# Shaping a nanobody to the helix and strand face of a GGDEF protein

An isoleucine projects from a helix of the target, a GGDEF domain-containing protein from Bacillaceae. Around it lie other hydrophobic side chains and a neighboring strand, with polar and charged residues along the rim. The binder is a nanobody that faces this site with its three loops, CDR1, CDR2 and CDR3. None of these nanobodies has been made or assayed, so every structure and outcome is a prediction.

Target sequence: MKIYDEGIFLSHLELEIAKSKRFGYPFSLLVIKAVNPQSHTIALLNSILTANYRSTDLLAQLDNNTYVVLLNGTDEENAQKYLSRLIRKAVSENEIPIVAAITGFEEEDTKNKIMERLMEKMK

Starting nanobody: QVQLQESGGGLVQAGGSLRLSCAVSGITSSINVMYWYRQAPGKQRELVAIIFSSGFTDYADSAKGRFTISRDNTKNTVYLQMDNLKPEDTAVYYCNAPTPYGAYWGQGTQVTVSS

The predicted pose of the binder on its target:
């Protein structure tokens, strides 16, 4: 399992937008932020994310406690089901407090528009 | 400081209903996800229900079909409607509101279901 940096993530996102516009399949973005993390909490969250990461998805870390996932072929409704499973693991089994948000791809999106929409939901 | 206040707990007969409320005050940031947990004596705290600001909800298997989580974003209040209550639902129920700046917990409200 590979966790990308922000630059590589944004490059892949730009490609995914182009592919979705051309071929018409959905994708969604998910952001997860650990609240007041300790070092062991980050290690646990990394383990949870990499264990629940599908091979077609793209996982990146935006900063020490903030992760973003590109959920390929996944509309917003199904992305929320995916996020609920991650929350159950993080919160119920490991008591890791997280804040999370989801947005689905929209036809008028640019890389900047979809990222701004996603991060606005985290405010 | 952000504070959460649960209410609506109490003693109820099996098969009965209760509605729990969680009022959030002192807000300094947006709250896009809120939770209800419960903890029965001698057990680990468990997640019961999740609600996102979008309105998406999810439930533990033990709560599906009997419990309904809802929220009023204009009042920053989350509700848990509990129907067809069973003795195994007896627990202290907690609401939880993580924000980018901190995770906040209520003091809990006792729900006791007698047979």

Numbering runs sequentially along each chain and follows no antibody scheme. In the starting model, binder Y35, I50 and F52 surround the target's isoleucine, I87. CDR1 hydrogen-bonds to the target backbone at A100, K121 and K123, while CDR3 lies against target K33, P97, I98 and V99. Each candidate is built from the best design so far, called the template, and is compared with it.

## CDR2 and the target helix

The first candidate carries F52W/S54F and comes out about level in the prediction. Binder W52 keeps the phenylalanine's contacts with target L83 and I87 and extends to V99 and A100. Binder F54 trades a hydrogen bond to target Q80 for packing against L83. Elsewhere, binder Y35 moves from target I87 to V91 and the backbone of I98, and binder L47 leaves target R88. The gains and losses may cancel, and the starting design remains the template.

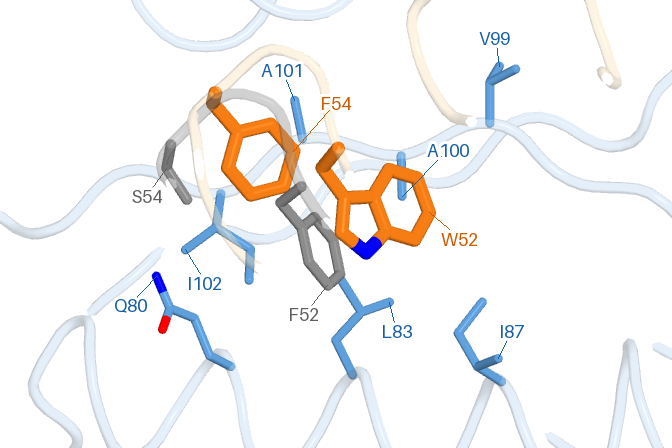
F52W/S54F beside target Q80, L83, I87, V99, A100, A101 and I102, with old side chains gray, new ones orange and target residues blue. In every panel, a dashed line is a polar contact in that particular model; the description keeps to bonds found in a majority of the models.

With F52D/Y59N, the predicted effect is negative. In the template, binder F52 covers target L83 and I87, and the backbone of binder Y59 hydrogen-bonds to target R88. The candidate cannot be placed reliably, so its contacts are unknown. A charged aspartate is plausibly a poor partner for two hydrocarbon side chains, although either swap could contribute.

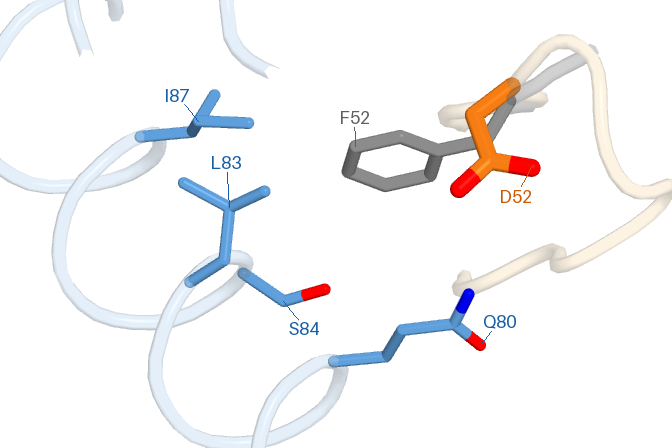
F52D laid onto the template's pose, near target Q80, L83, S84 and I87.

The V33L/F52K candidate comes out behind in the prediction. Binder V33 only grazes target A100 in the template, whereas binder F52 sits on the hydrophobic face of the helix. No dependable arrangement emerges after the swaps. Both charges have now fared poorly at position 52, which suggests a preference for a nonpolar group, though neither was tried alone.

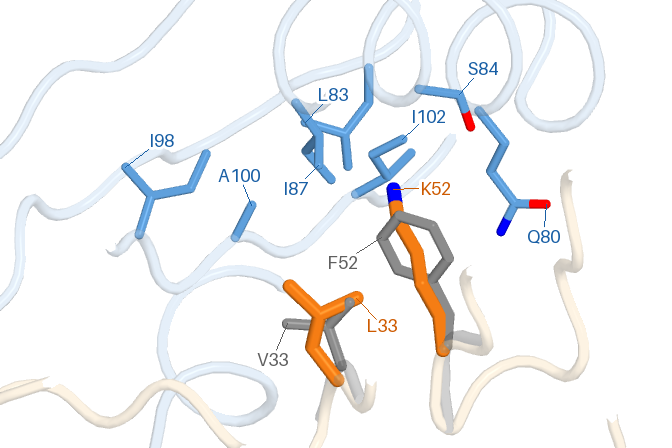
V33L/F52K laid onto the template's pose, with target residues including L83, I87, I98 and A100.

For S54N/F56I, the modelled interface deteriorates. The template's S54 hydrogen-bonds to target Q80, and its F56 rests against target Q80 and K81. The new complex is too uncertain to inspect. A flat ring can cover the methylene groups of long polar side chains, and a branched isoleucine may do this less well.

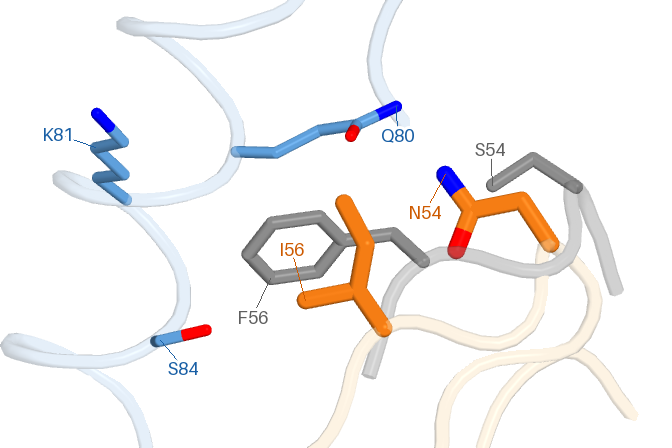
S54N/F56I next to target Q80, K81 and S84.

Swapping Y35G/D58P has a negative predicted effect. Glycine removes the binder ring that meets target I87. Proline replaces an aspartate that lies against target S84 and forms a salt bridge with R88. Both swaps also change backbone flexibility, so lost contacts, a disturbed fold or both could explain why the model finds no settled fit.

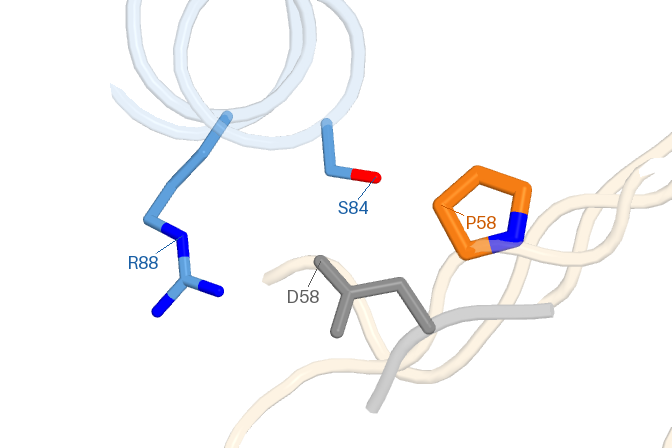
D58P beside target S84 and R88.

The triple swap S30Y/Y35W/F56H falls behind the template in the prediction. Before the swaps, binder S30 hydrogen-bonds to the backbone of target K123, binder Y35 meets target I87, and binder F56 covers target Q80 and K81. Two side chains grow and the third becomes more polar, but without a trustworthy structure their effects cannot be separated.

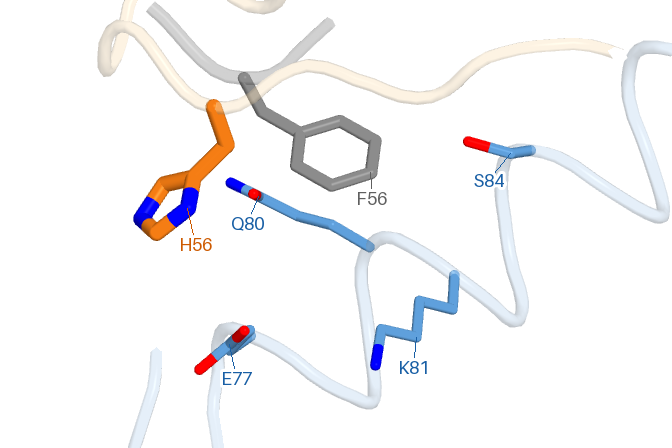
F56H among target E77, Q80, K81 and S84.

With Y35H/S54A, the modelled interface deteriorates. Histidine offers target I87 a smaller, more polar ring, and alanine lacks the hydroxyl that bonds to target Q80. Either loss might account for the candidate's uncertain placement.

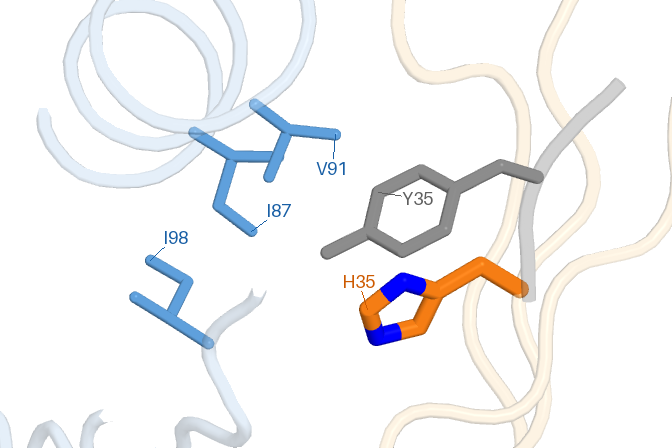
Y35H near target I87, V91 and I98.

The predicted effect of S54R/G102A is negative. Arginine replaces the small partner of target Q80 with a long cation, which might be unwelcome near target K121. Alanine adds a methyl group where binder G102 just brushes target V35 and N36. The model gives no firm pose against which to check either idea, and the template is still the starting design.

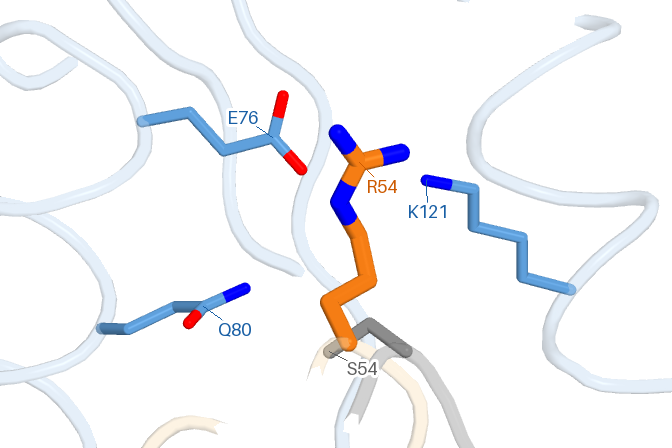
S54R with target E76, Q80 and K121.

The S54Y/T99N candidate comes out ahead in the prediction and becomes the template. Binder Y54 gives up the serine's bond to target Q80, hydrogen-bonds to the backbone of A100, and lies against A100, A101 and K121. Binder position 99 stays peripheral, keeping a faint contact with target V35 and losing one with V99.

The whole pose shifts as well. Binder N32 gains packing against target V99 and M122, binder Y35 moves from target I87 to V91, and the binder's framework residues Y37 and L47 release target V91 and R88. Tyrosine combines a broad ring with a hydroxyl, which plausibly suits small nonpolar residues beside an accessible backbone. Its contribution is not isolated from that of T99N, however.

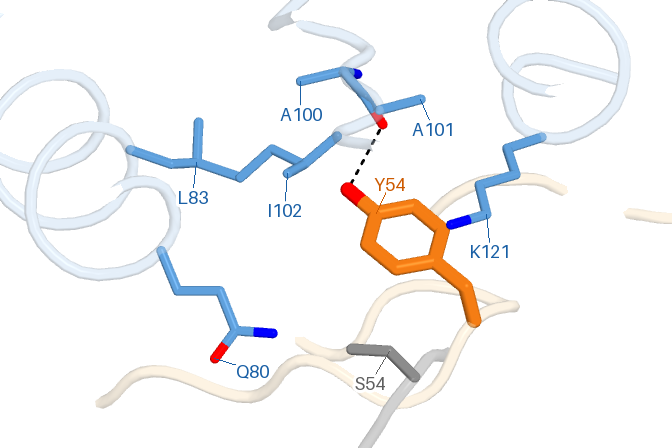
S54Y among target Q80, L83, A100, A101, I102 and K121.

## CDR1, CDR3 and the target strand

With S30R/V33T, the predicted effect is strongly negative. In the new template, binder S30 hydrogen-bonds to the backbone of target K123, and binder V33 skims target I98 and V99. Arginine removes the serine hydroxyl, while threonine makes a nonpolar position more polar. The candidate has no reliable placement, and these modest contacts do not readily explain so large a drop.

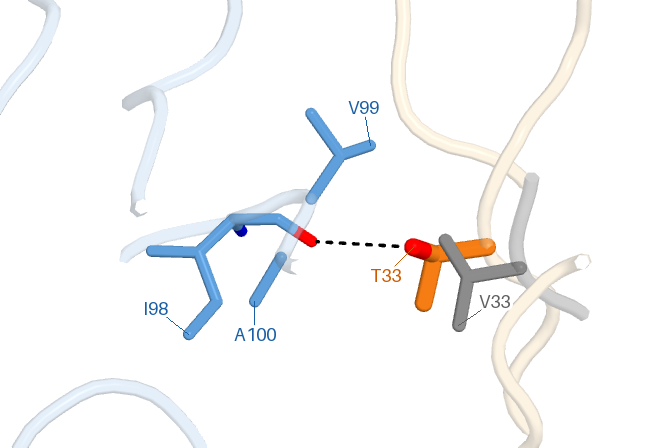
V33T beside target I98, V99 and A100.

The P100V/G102N candidate leaves the prediction essentially unchanged. Neither binder position holds a steady contact with the target before or after, so this part of CDR3 seems to matter little in the present pose. The swaps are not carried forward.

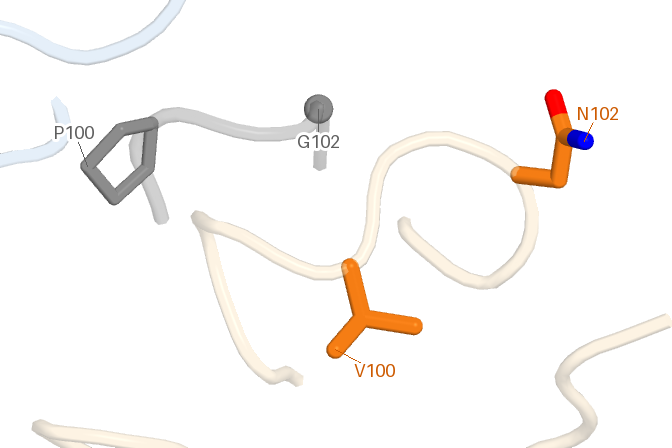
P100V/G102N with the old binder laid onto the new pose and no target residue close enough to draw.

For Y35E/N99D, the modelled interface deteriorates sharply. The template's Y35 both packs against target V91 and hydrogen-bonds to the backbone of I98, while its N99 hardly reaches target V35. No convincing complex results. Glutamate probably serves poorly in both of the tyrosine's roles, and either new carboxylate would be costly to shield from water.

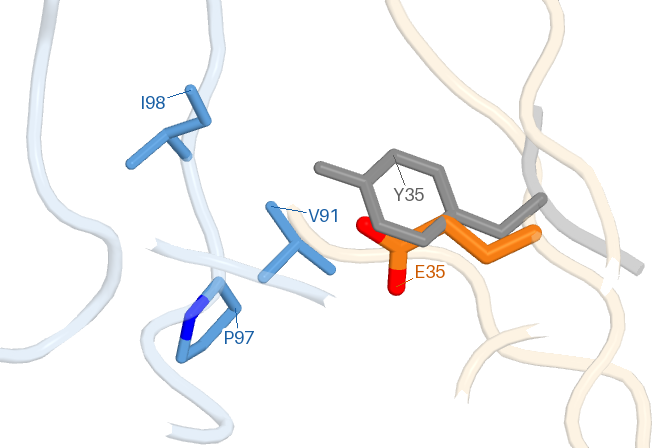
Y35E near target V91, P97 and I98.

The N32Y/V33D candidate comes out far behind in the prediction. Binder N32 fits against target V99 and M122 and hydrogen-bonds to the backbone of A100 and K121. A bulky tyrosine is unlikely to reproduce the geometry of that compact amide. The other swap introduces a charge where binder V33 skirts the nonpolar target residues I98 and V99. Both explanations are inferences, since the new pose is unresolved.

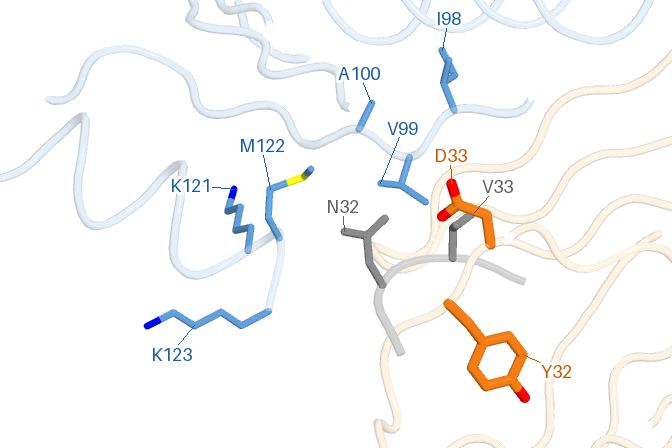
N32Y/V33D with target I98, V99, A100, K121, M122 and K123.

Swapping F56D/P98V has a large negative predicted effect. In the template, binder F56 covers target Q80 and L83, and binder P98 rests on target V35 and P97. The model cannot dock the candidate with confidence. Exchanging a ring for a charge beside a leucine is a likely cost, and the branched valine may also alter the shape of CDR3.

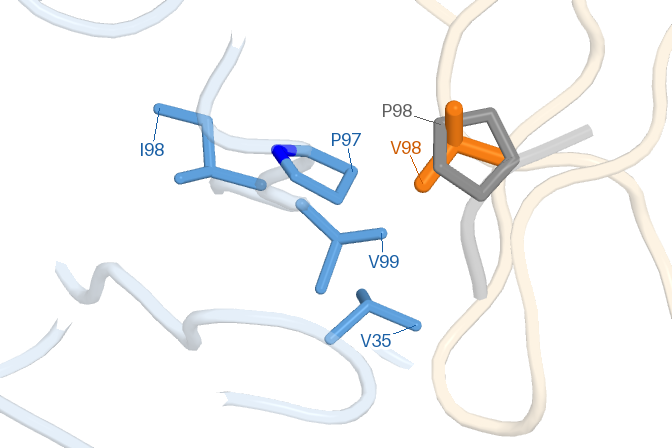
P98V beside target V35, P97, I98 and V99.

## The rim: the target's C-terminus and the loop facing CDR3

With S30R/S53R/Y101N, the modelled interface improves, and this candidate becomes the template. Binder R53 packs against target K123, which the serine scarcely reached. Binder R30 loses the serine's hydrogen bond to that residue and has no steady partner in this model. Binder N101 lightly touches target N36, where the tyrosine had no stable contact.

Elsewhere, binder F52 gains target V99 and binder F56 gains target I87. Binder I50 leaves I87, and binder N32 loses its contacts with target K121 and M122. Arginine beside lysine offers no attraction between side-chain charges, so redistributed packing is a likelier explanation, though no single swap can take the credit. Because S30R is tolerated here, V33T becomes the stronger suspect in the earlier S30R/V33T result.

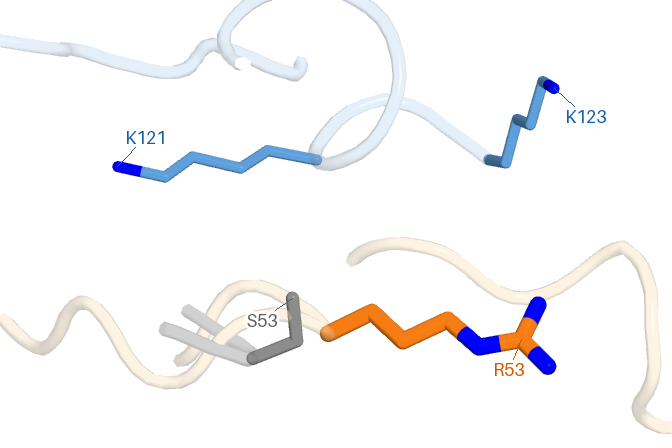
S53R next to target K121 and K123.

The N99L/P100I candidate comes out behind in the prediction. Both binder positions make only glancing contact with the target loop around V35, before and after, so the added hydrocarbon finds little to cover. Binder F52 shifts from target V99 to L83, binder R53 leaves target K123, and binder D61 loses a salt bridge with target R88. The cost may lie in these indirect changes.

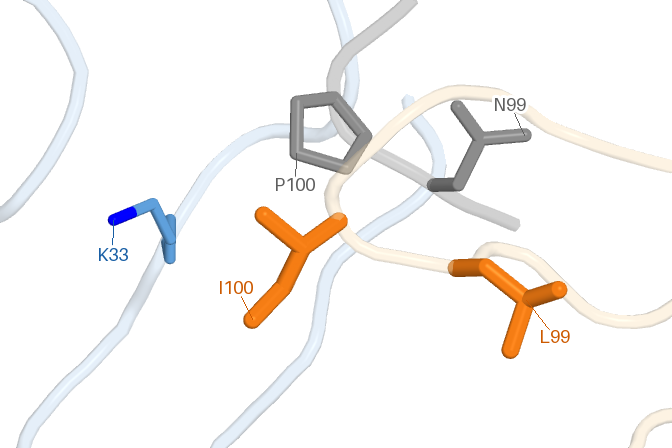
N99L/P100I near target K33, with the old binder laid onto the new pose.

For Y35Q/P100G, the predicted effect is strongly negative. The template's Y35 lies against target V91 and P97 and bonds to the backbone of I98, while its P100 grazes target V35, N36 and P37. The candidate's pose is uncertain. Glutamine can hydrogen-bond but lacks a ring, and glycine may loosen CDR3. Every candidate that replaces Y35 has fallen behind, which points to the tyrosine, although each carries other swaps.

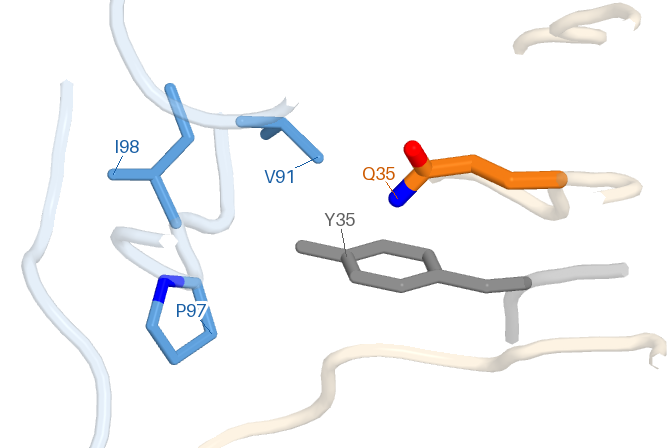
Y35Q with target V91, P97 and I98.

The predicted effect of P98A/G102N is positive, and both swaps enter the template. Binder A98 keeps the contact with target V35 but gives up P97, and binder N102 only brushes target V35 and N36. The unchanged binder P100 now packs against target K33 and forms a backbone-to-backbone hydrogen bond with N36.

Binder I50 also returns to target I87, and binder K64 moves away from the like charge of target R88, although binder R53 leaves target K123. Removing the proline ring at position 98 may let CDR3 settle against the target loop, but the asparagine could contribute too.

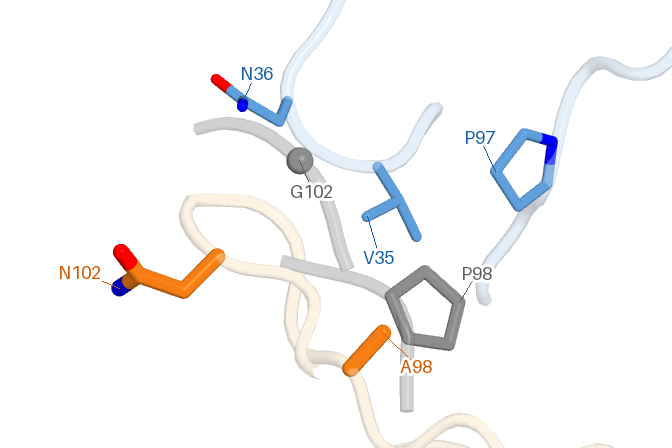
P98A/G102N beside target V35, N36 and P97.

With F52L/P100V, the modelled interface deteriorates greatly, and the template stands. Binder F52 spans target I87, V99 and A100, whereas leucine reaches only A100. Binder V100 still meets target K33 but loses the backbone bond to N36. Binder K64 again approaches target R88, and a new hydrogen bond from binder R53 to the backbone of target E120 evidently does not compensate. Lost aromatic packing is a plausible cause. P100V appeared in a neutral candidate earlier, but position 100 had no steady contact then, so it may share the blame here.

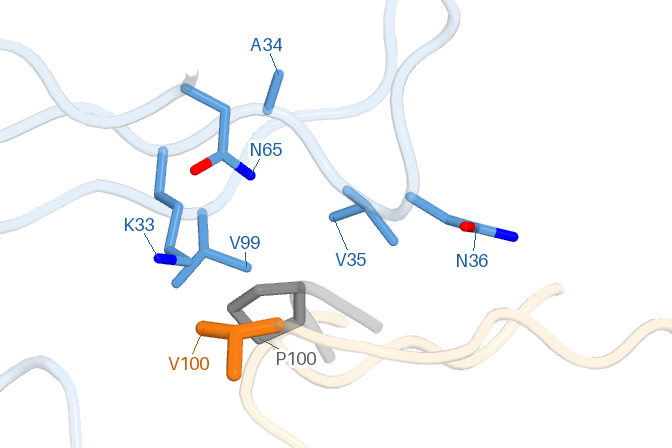
P100V among target K33, A34, V35, N36, N65 and V99.

## The interface as a whole

The best design overall is the template produced by P98A/G102N. It carries S30R/S53R/S54Y/P98A/T99N/Y101N/G102N and comes out far ahead of the starting nanobody in the prediction, with a confidently modelled interface.

Final nanobody: QVQLQESGGGLVQAGGSLRLSCAVSGITSRINVMYWYRQAPGKQRELVAIIFRYGFTDYADSAKGRFTISRDNTKNTVYLQMDNLKPEDTAVYYCNAANPNNAYWGQGTQVTVSS

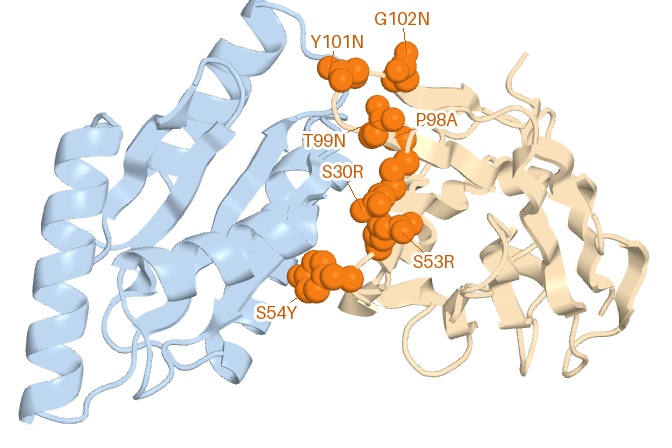
The whole final complex, with the target pale blue, the binder pale orange and side chains that differ from the start as orange spheres.

The predictions favor a set of aromatic side chains bridging the target's helix and strand. Binder F52 covers target I87, V99 and A100, and binder F56 covers target Q80, L83 and I87. Binder Y54 lies against target A101 and K121, while binder Y35 meets target V91 and P97 and bonds to the backbone of I98. The binder's aliphatic V33, L47 and I50 fill in against target V99, V91 and I87, respectively.

Around this core, the models favor hydrogen-bonding groups. Binder N32 bonds to the backbone of target M122, binder D58 to target S84, and, in the final model, binder R30 to the backbone of target K123. In CDR3 they favor a small alanine at position 98 against target V35, with proline at position 100 meeting target K33 and the backbone of N36.

Since the swaps always come in groups, the preference at any one position is an inference. Taken together, the predictions argue against charges at binder positions 33, 35, 52 and 56, against a bulky replacement for N32, and against giving up Y35 or the aromatic rings at positions 52 and 56.